# Predicted Effects of Sequence Edits in a Nanobody Against the Flagellar Protein FliT

## The Target and Its Site

The target is FliT from Bacillaceae, a flagellar protein; the sequence shown may be one domain of it. The binder is a nanobody, a single antibody domain that reaches its target mainly through three loops, CDR1 to CDR3. Structures and binding outcomes alike are computed predictions of interface quality, with no experiment behind them.

Target sequence: MMKRIDALHQMHVITNQIARSLEGLKPSMDDNEQSDLDGINHIISRREETIKLLDEALKEEGNDWSPDEQHLLEQLSGLEETIQPKLSELYAAFSDQMRRLQQGKSAAGKYKAHSYTDGAFFDQRK

Starting binder sequence: QVQLQESGGGLVQSGGSLRLSCAASRNLRLFKSLGWYRQAPGNQRELVASITGKGVTKYVDSVKGRFTISRDIAENTVYLQMNSLNPEDTAVYYCKGKFFLFLPGDGYWGKGTQVTVSS

Predicted complex (target, then binder):
């Protein structure tokens, strides 16, 4: 069983990994490989699992954050603020790429836009 | 996945009060912010009130002094106390939560609860 403090440290590690992976991506989605996007999707999935572990730890350890945990939460919040604009920009570029691909494949309706939830945030294969 | 479920809506006469509740499926300490939005027919969804993880509250001007946002961490529930209601408050009220890292960015929404204020 993971403790609150350990789950928060893991959240910080994972969030830094997302930030670094985003810095490695090119602004145009056409210039990025699906394997690079799969890597980011995997890291995002690990974040979801860590959030579940943190929720379980709160149930067992109580709801009062320690001073050390509050500092980690503040650091995490700051890092998330730097990530969100980059993710939104990439998602908009991905959506635009999907629109161009749909226009080229006909109006037959076989292609549908992806939801960006859970594990398939950047998925060009569908 | 985070789920938010609103309750407490209904029909009330002008000048009356209602208390809305929003039950979260995750500990409220995991949210960076929680808030209430509303949408009247034909209008865009608008912020009504929000509360941050540290407890800082914010209100739209039209509800200041009449509405109060609060939370109960032990019950994983956020409340909106609505006093001195008038017909312009008629709308579907939505709970919204911004969790840690949301991709891409808007957070989680409840399904809404109808509030109708009769004259």
């Amino acid at each position: 069983m993971m403790k609150r403090i350990d789950a928060l440290h893991q959240m910080h590690v994972i969030t830094n990994q997302i930030a670094r992976s985003l810095e490695g991506l090119k602004p145009s989605m056409d210039d990025n490989e699906q394997s690079d996007l799969d890597g980011i999707n995997h890291i995002i999935s690990r974040r979801e699992e860590t959030i579940k572990l943190l929720d379980e730890a709160l149930k067992e350890e109580g709801n009062d954050w320690s001073p050390d945990e509050q500092h980690l939460l503040e650091q995490l919040s700051g890092l998330e603020e730097t990530i969100q604009p980059k993710l939104s920009e990439l998602y908009a570029a991905f959506s635009d790429q999907m629109r161009r691909l749909q226009q080229g494949k006909s109006a037959a309706g076989k292609y549908k836009a992806h939801s960006y939830t859970d594990g398939a945030f950047f998925d060009q294969r569908k | 996945q985070v789920q938010l479920q609103e309750s407490g809506g209904g029909l009330v006469q002008s000048g009356g009060s209602l208390r809305l509740s929003c039950a979260a499926s995750r500990n409220l300490r995991l949210f960076k912010s929680l808030g209430w939005y509303r949408q009247a027919p034909g209008n865009q969804r608008e912020l009504v009130a929000s509360i941050t993880g540290k407890g800082v509250t914010k209100y739209v001007d039209s509800v200041k002094g009449r509405f109060t946002i609060s939370r109960d961490i032990a019950e994983n529930t956020v409340y909106l106390q609505m006093n001195s209601l008038n017909p312009e408050d008629t709308a579907v009220y939505y709970c919204k939560g911004k969790f840690f890292l949301f991709l891409p960015g808007d957070g989680y929404w409840g399904k809404g609860t109808q509030v109708t204020v009769s004259s």

Numbering runs sequentially along each chain. The site is mostly helical. It offers nonpolar side chains such as Ile51, Leu58, Leu73, Leu76 and Leu87, interspersed with acidic Asp55 and Glu80 and basic Arg47. A loop adds Asn63 and Trp65.

In the starting model, CDR1 of the binder lies near target Asp55, Leu58 and the loop, with binder Arg26 forming a salt bridge to Asp55. CDR3 runs along the helices, where binder Phe99 to Pro104 supply most of the contacts. Each mutant below carries two edits and is compared with the incumbent, the best design so far.

## The Tip of CDR3

The first mutant combines Phe102Asp and Pro104Leu. In the starting design, Phe102 only grazes target Gln84, while Pro104 rests against target Tyr116 and Phe121. Next to the incumbent, the Phe102Asp, Pro104Leu variant is predicted to bind the target better, and it becomes the new incumbent. Leu104 now lies against target Leu87, Phe121 and Arg125, and the backbone of Asp102 hydrogen-bonds to Glu80. Binder Lys32 and Lys54 lose salt bridges to Glu80 and Glu74. A plausible reason for the gain is that leucine gives the nonpolar surface a more flexible greasy partner than proline, though the two edits are not separated.

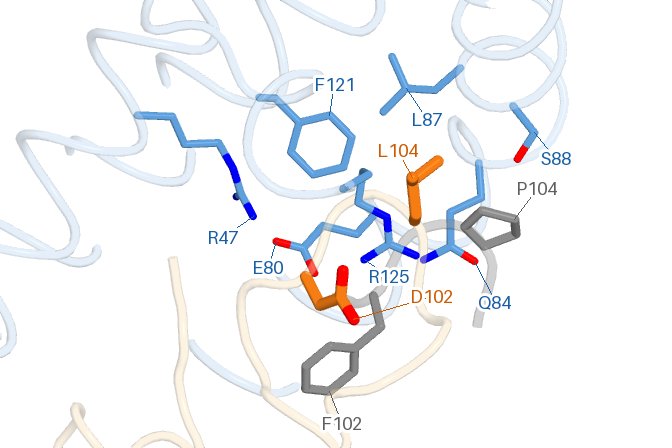
Phe102Asp and Pro104Leu near target Glu80, Gln84, Leu87, Phe121 and Arg125, with the old side chains gray, the new ones orange and the target's residues blue. Each close-up shows one of several predicted models, with close polar atoms joined by dashes; the text goes by what most predictions agree on, which may be fewer bonds.

The next mutant carries Leu104Tyr and Gly105Tyr. Leu104 has the contacts just described; Gly105 merely brushes target Gln84. The variant's engagement with the target likely fades, and by a wide margin, so the incumbent stays. Tyr104 turns to target Ile44, Tyr91 and Phe121, giving up Leu87 and Arg125, and Tyr105 finds no steady partner. Two bulky aromatic rings probably fit this stretch less well than leucine and glycine.

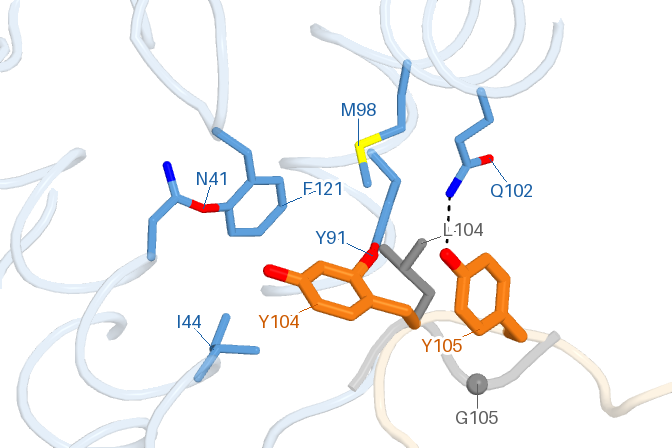
Leu104Tyr and Gly105Tyr near target Ile44, Tyr91 and Phe121.

## CDR1 and the Middle of CDR3

Here the edits are Asn27Lys and Phe100Trp. Asn27 hydrogen-bonds through its backbone to target Asp55, also bonds to Asn63, and lies against Leu58. Phe100 rests on target Leu73. In the event of these edits, affinity for the target will probably decrease sharply, and the incumbent is kept. The model settles on no reliable pose, so the new contacts cannot be read. Both replacements are larger than the residues they displace, which may crowd a closely packed surface.

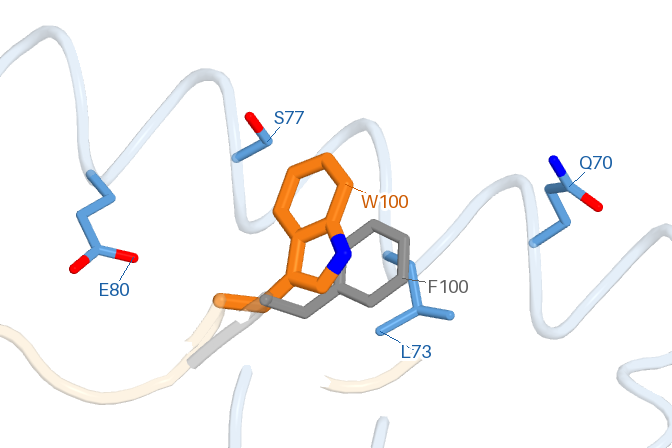
Phe100Trp near target Gln70, Leu73, Ser77 and Glu80.

Another mutant pairs Arg26His with Asp102Asn. Arg26 makes the salt bridge to target Asp55, and Asp102 contacts Glu80 through its backbone. Under these edits, the predicted affinity of the binder moves well downward, and the incumbent is unchanged. No dependable pose emerges. Histidine is usually only weakly charged near neutral pH, so it likely makes a poorer partner for an acidic residue than arginine does; the share owed to Asp102Asn is unknown.

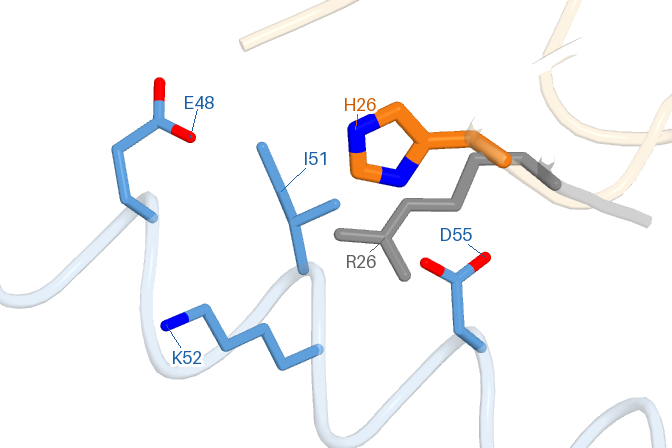
Arg26His near target Glu48, Ile51, Lys52 and Asp55.

Leu30Asn and Leu101Phe come next. Leu30 sits against target Leu54, Leu58 and Trp65. Leu101 lies against Met11, Ile51 and Leu76, and its backbone hydrogen-bonds to Arg47. Following these edits, the complex with the target is predicted to be much less stable, and the incumbent holds. The modelled placement is too uncertain to interpret. One likely factor is that asparagine brings a polar group into the nonpolar surroundings of Leu30, but this pair alone cannot say how Phe101 behaves.

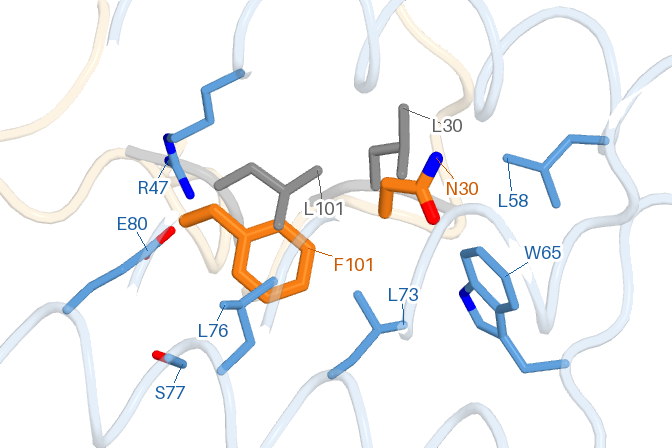
Leu30Asn and Leu101Phe near target Leu58, Trp65, Leu73, Leu76 and Glu80.

## CDR1 and the Far End of CDR3

This mutant has Leu30Ile and Leu104Arg. The leucines keep the contacts already given: Leu30 with target Leu54, Leu58 and Trp65, and Leu104 with Leu87, Phe121 and Arg125. Bottom line on the pair: much poorer predicted binding, and no change of incumbent. The model gives no trustworthy pose. Leu30Ile is a mild change on paper; Leu104Arg is not, since it puts a positive charge where the neighbors are nonpolar or, like Arg125, positive themselves. That is probably the heavier cost.

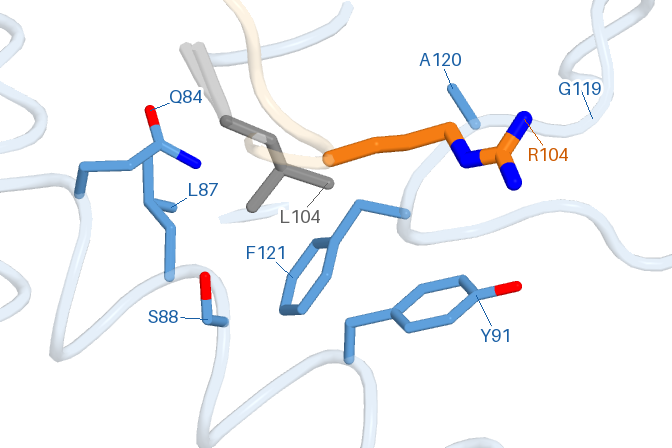
Leu104Arg near target Gln84, Leu87, Ser88 and Phe121.

Now Arg29Ser is joined to Leu103Tyr. Arg29 has a salt bridge to target Asp64, hydrogen bonds with Asn63 and Trp65, and packing against both of those residues. Leu103 lies among Arg47, Glu80, Leu87 and Phe121, with a backbone hydrogen bond to Gln84. Next to the incumbent, this variant is predicted to bind the target far worse, so it is set aside. Its pose is unresolved. Tyrosine is larger and more polar than leucine, and may not suit the space Leu103 fills.

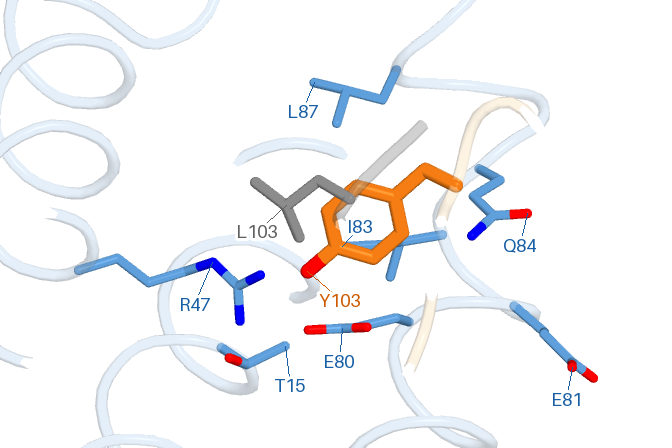
Leu103Tyr near target Arg47, Glu80, Ile83, Gln84 and Leu87.

Arg26Ser and Leu104Tyr are tried together. Arg26 again stands opposite target Asp55, and Leu104 against Leu87, Phe121 and Arg125. The variant's engagement with the target likely fades, once more by a large step, and the incumbent remains. No firm pose is available. Serine carries no charge, so the salt bridge to Asp55 cannot form; Tyr104 also appeared in an earlier poor mutant, and the two effects cannot be told apart.

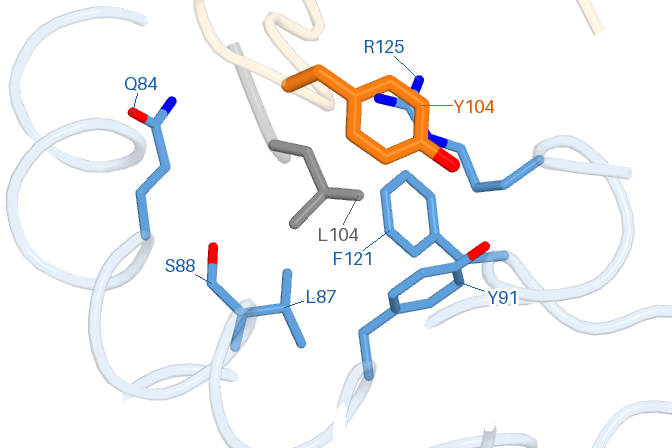
Leu104Tyr near target Leu87, Ser88, Tyr91, Phe121 and Arg125.

Arg29Leu is then combined with Leu103Tyr. The original residues have the contacts listed for the Arg29Ser mutant. In the event of these edits, affinity for the target will probably decrease strongly, and the incumbent stands. Again the model commits to no pose. Tyr103 is common to both mutants, which fits the idea that its size and polarity are unwelcome, but an edit at position 29 accompanies it each time.

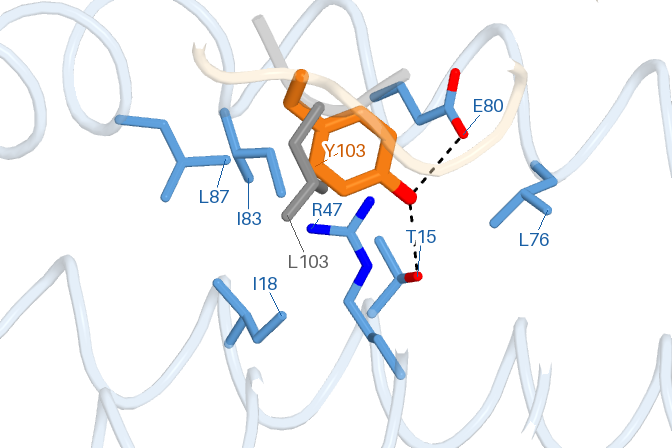
Leu103Tyr near target Thr15, Ile18, Arg47, Ile83 and Leu87.

The following mutant holds Leu104Met and Gly105Arg. Leu104 rests on target Leu87, Phe121 and Arg125; Gly105 has only a faint contact with Gln84. Under these edits, the predicted affinity of the binder moves far downward, and the incumbent is retained. Met104 makes only light contact with Gln84, Ser88 and Phe121, while the backbone of Arg105 hydrogen-bonds to Gln84. The weaker nonpolar packing at position 104 is the likeliest visible cause.

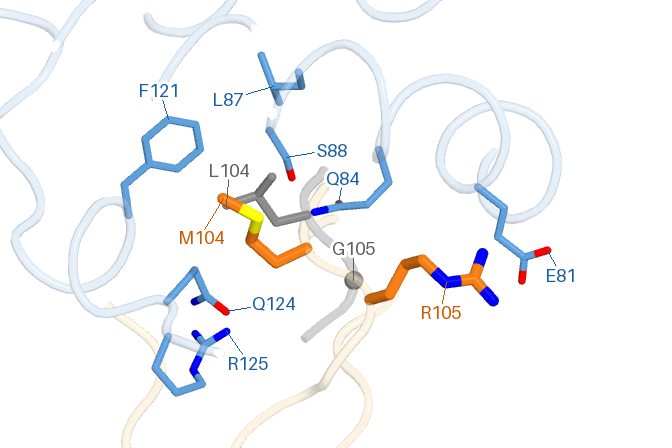
Leu104Met and Gly105Arg near target Gln84, Leu87, Ser88, Phe121 and Arg125.

## Position 29 and the End of CDR3

Two glycines are introduced: Arg29Gly and Asp106Gly. Arg29 has its salt bridge to target Asp64 and its contacts with Asn63 and Trp65, and Asp106 forms a salt bridge with Arg125. Following these edits, the complex with the target is predicted to be more stable, and this mutant becomes the incumbent. Gly29 keeps the backbone hydrogen bond to Trp65, Gly106 touches nothing steadily, and binder Phe99 loses its packing on Ile51. Contacts are lost overall, so they do not explain the gain. The result does suggest that the side-chain contacts of Arg29 are dispensable, at least alongside Asp106Gly.

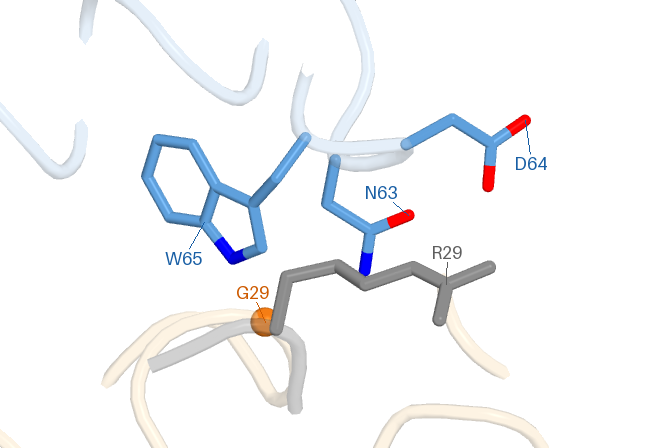
Arg29Gly near target Asn63, Asp64 and Trp65.

## Position 101 and Its Neighbors

The next pair is Leu28Gln and Leu101Tyr. Leu28 hardly meets target Asn63, whereas Leu101 packs against Met11, Ile51 and Leu76 and hydrogen-bonds to Arg47 through its backbone. Bottom line: much poorer predicted binding, with the incumbent kept. The binder shifts in its pose. Tyr101 retains only Ile51, and Asn27 loses its contacts with Asp55 and Leu58. The hydroxyl group of tyrosine is probably a poor match for such nonpolar surroundings.

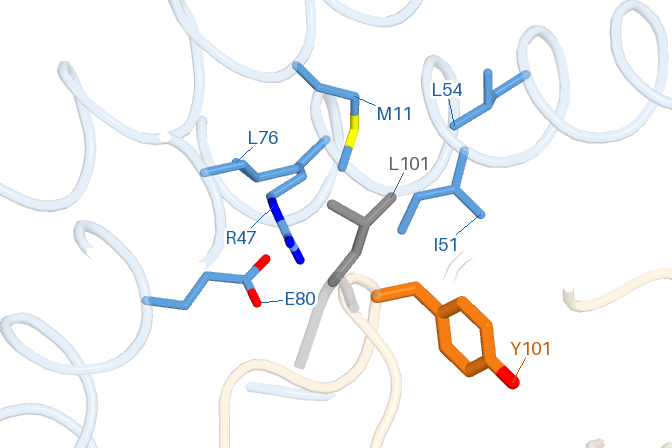
Leu101Tyr near target Met11, Arg47, Ile51, Leu76 and Glu80.

Phe99Tyr accompanies Leu101Arg in another mutant. Phe99 has no steady contact in the incumbent, and Leu101 is placed as before. Next to the incumbent, this variant is predicted to bind the target far worse, and it is not carried forward. Its pose cannot be relied on. A charged arginine among Met11, Ile51 and Leu76 would likely be costly to bury.

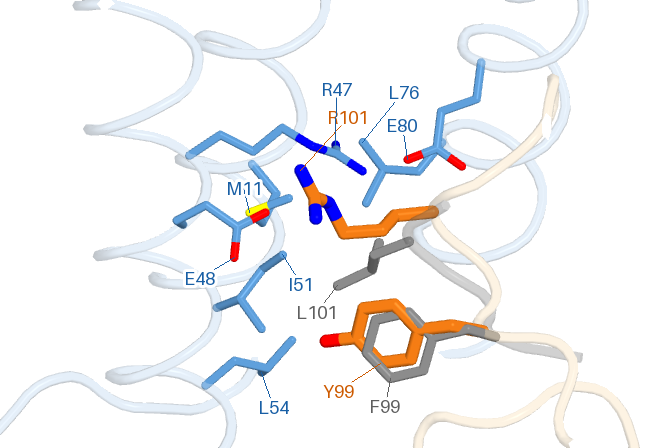
Leu101Arg and Phe99Tyr near target Met11, Arg47, Ile51, Leu54 and Leu76.

Phe100Leu and Leu101Phe are then introduced together. Phe100 lies on target Leu73, and Leu101 still holds Met11, Ile51, Leu76 and the backbone bond to Arg47. The variant's engagement with the target likely intensifies, and it becomes the incumbent. Leu100 now reaches Trp65 as well as Leu73, and Phe101 packs against Leu8, Met11, Ile51, Leu54 and Leu73. Binder Phe99 regains Ile51, while Lys32 loses a hydrogen bond to Ser77. The broad nonpolar ring of phenylalanine probably suits this pocket. Phe101 also occurred in the poor mutant with Leu30Asn, so that failure need not be blamed on it.

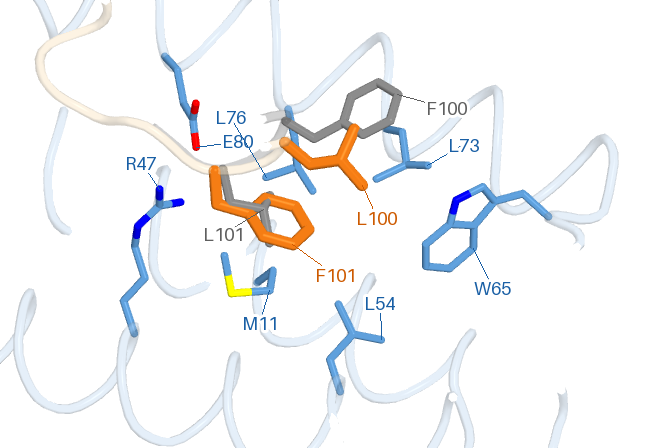
Phe100Leu and Leu101Phe near target Met11, Leu54, Trp65, Leu73 and Leu76.

The next mutant has Phe101Leu and Leu103Trp. Phe101 has the five nonpolar contacts just named, and Leu103 lies among target Ile44, Arg47, Glu80, Ile83 and Leu87. In the event of these edits, affinity for the target will probably decrease by a wide margin, leaving the incumbent in place. Leu101 returns to Met11 and Leu76 and regains its backbone bond to Arg47. Trp103 moves onto Thr15 and Ile18, losing Ile44 and Ile83. Contacts of Asn27, Leu30 and Asp102 are lost too. Tryptophan is perhaps too large for the place leucine occupies.

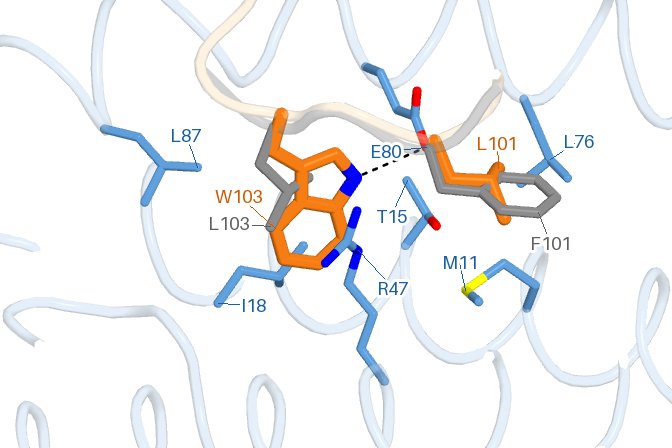
Phe101Leu and Leu103Trp near target Met11, Thr15, Ile18, Arg47 and Leu87.

Gly29Tyr and Phe101His form another pair. Gly29 offers its backbone to target Trp65, and Phe101 fills the nonpolar pocket. Under these edits, the predicted affinity of the binder moves far downward, and the incumbent is unchanged. The model finds no convincing pose. Histidine is more polar than phenylalanine and likely fits that pocket less well; what Tyr29 contributes is unclear.

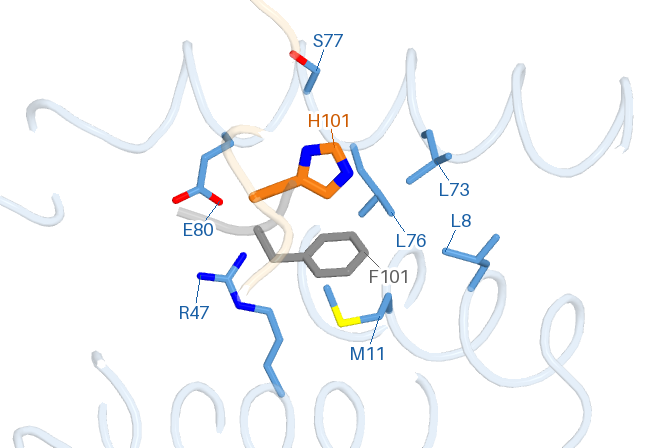
Phe101His near target Leu8, Met11, Leu73, Leu76 and Glu80.

## The Best Design

The overall best is the mutant that added Phe100Leu and Leu101Phe to the earlier gains. It differs from the start by Arg29Gly, Phe100Leu, Leu101Phe, Phe102Asp, Pro104Leu and Asp106Gly, and is predicted to bind far better than the starting design.

Final binder sequence: QVQLQESGGGLVQSGGSLRLSCAASRNLGLFKSLGWYRQAPGNQRELVASITGKGVTKYVDSVKGRFTISRDIAENTVYLQMNSLNPEDTAVYYCKGKFLFDLLGGGYWGKGTQVTVSS

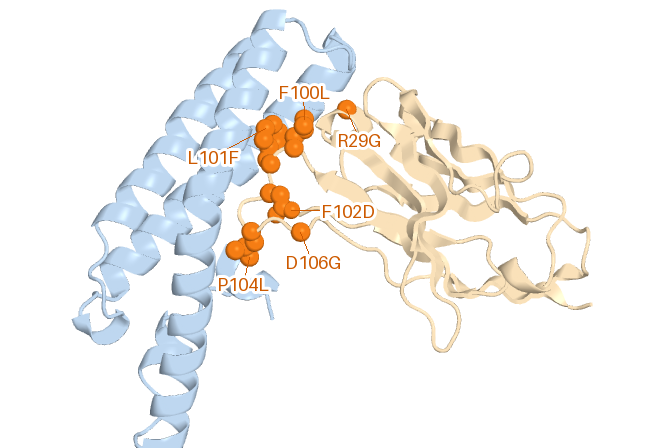
The whole final complex, with the target pale blue, the binder pale orange and the side chains that differ from the start shown as orange spheres.

## What This Target Wants from a Binder

The predictions favor a CDR3 whose nonpolar side chains lie along the helices. Position 101 wants a purely nonpolar residue: phenylalanine sits in the best design and leucine served before it, while tyrosine, arginine and histidine appear only in much poorer mutants. Positions 103 and 104 favor leucine. Tyrosine or tryptophan at 103, and tyrosine, arginine or methionine at 104, all accompany large predicted losses. Leucine is also the best-supported choice at position 100.

In CDR1, the predictions favor keeping Arg26 opposite the target's acidic Glu48 and Asp55, Asn27 beside Asp55 and Asn63, and Leu30 against Leu54, Leu58 and Trp65. Glycine is accepted at position 29, where the backbone still meets Trp65. Asp102 is worth keeping, since in the final model it forms a salt bridge with target Arg125.

What to avoid is polarity or charge in the nonpolar pockets, and bulk at 103 and 105. Every edit was made in a pair, so these lessons are patterns across mutants, not proven effects of single residues.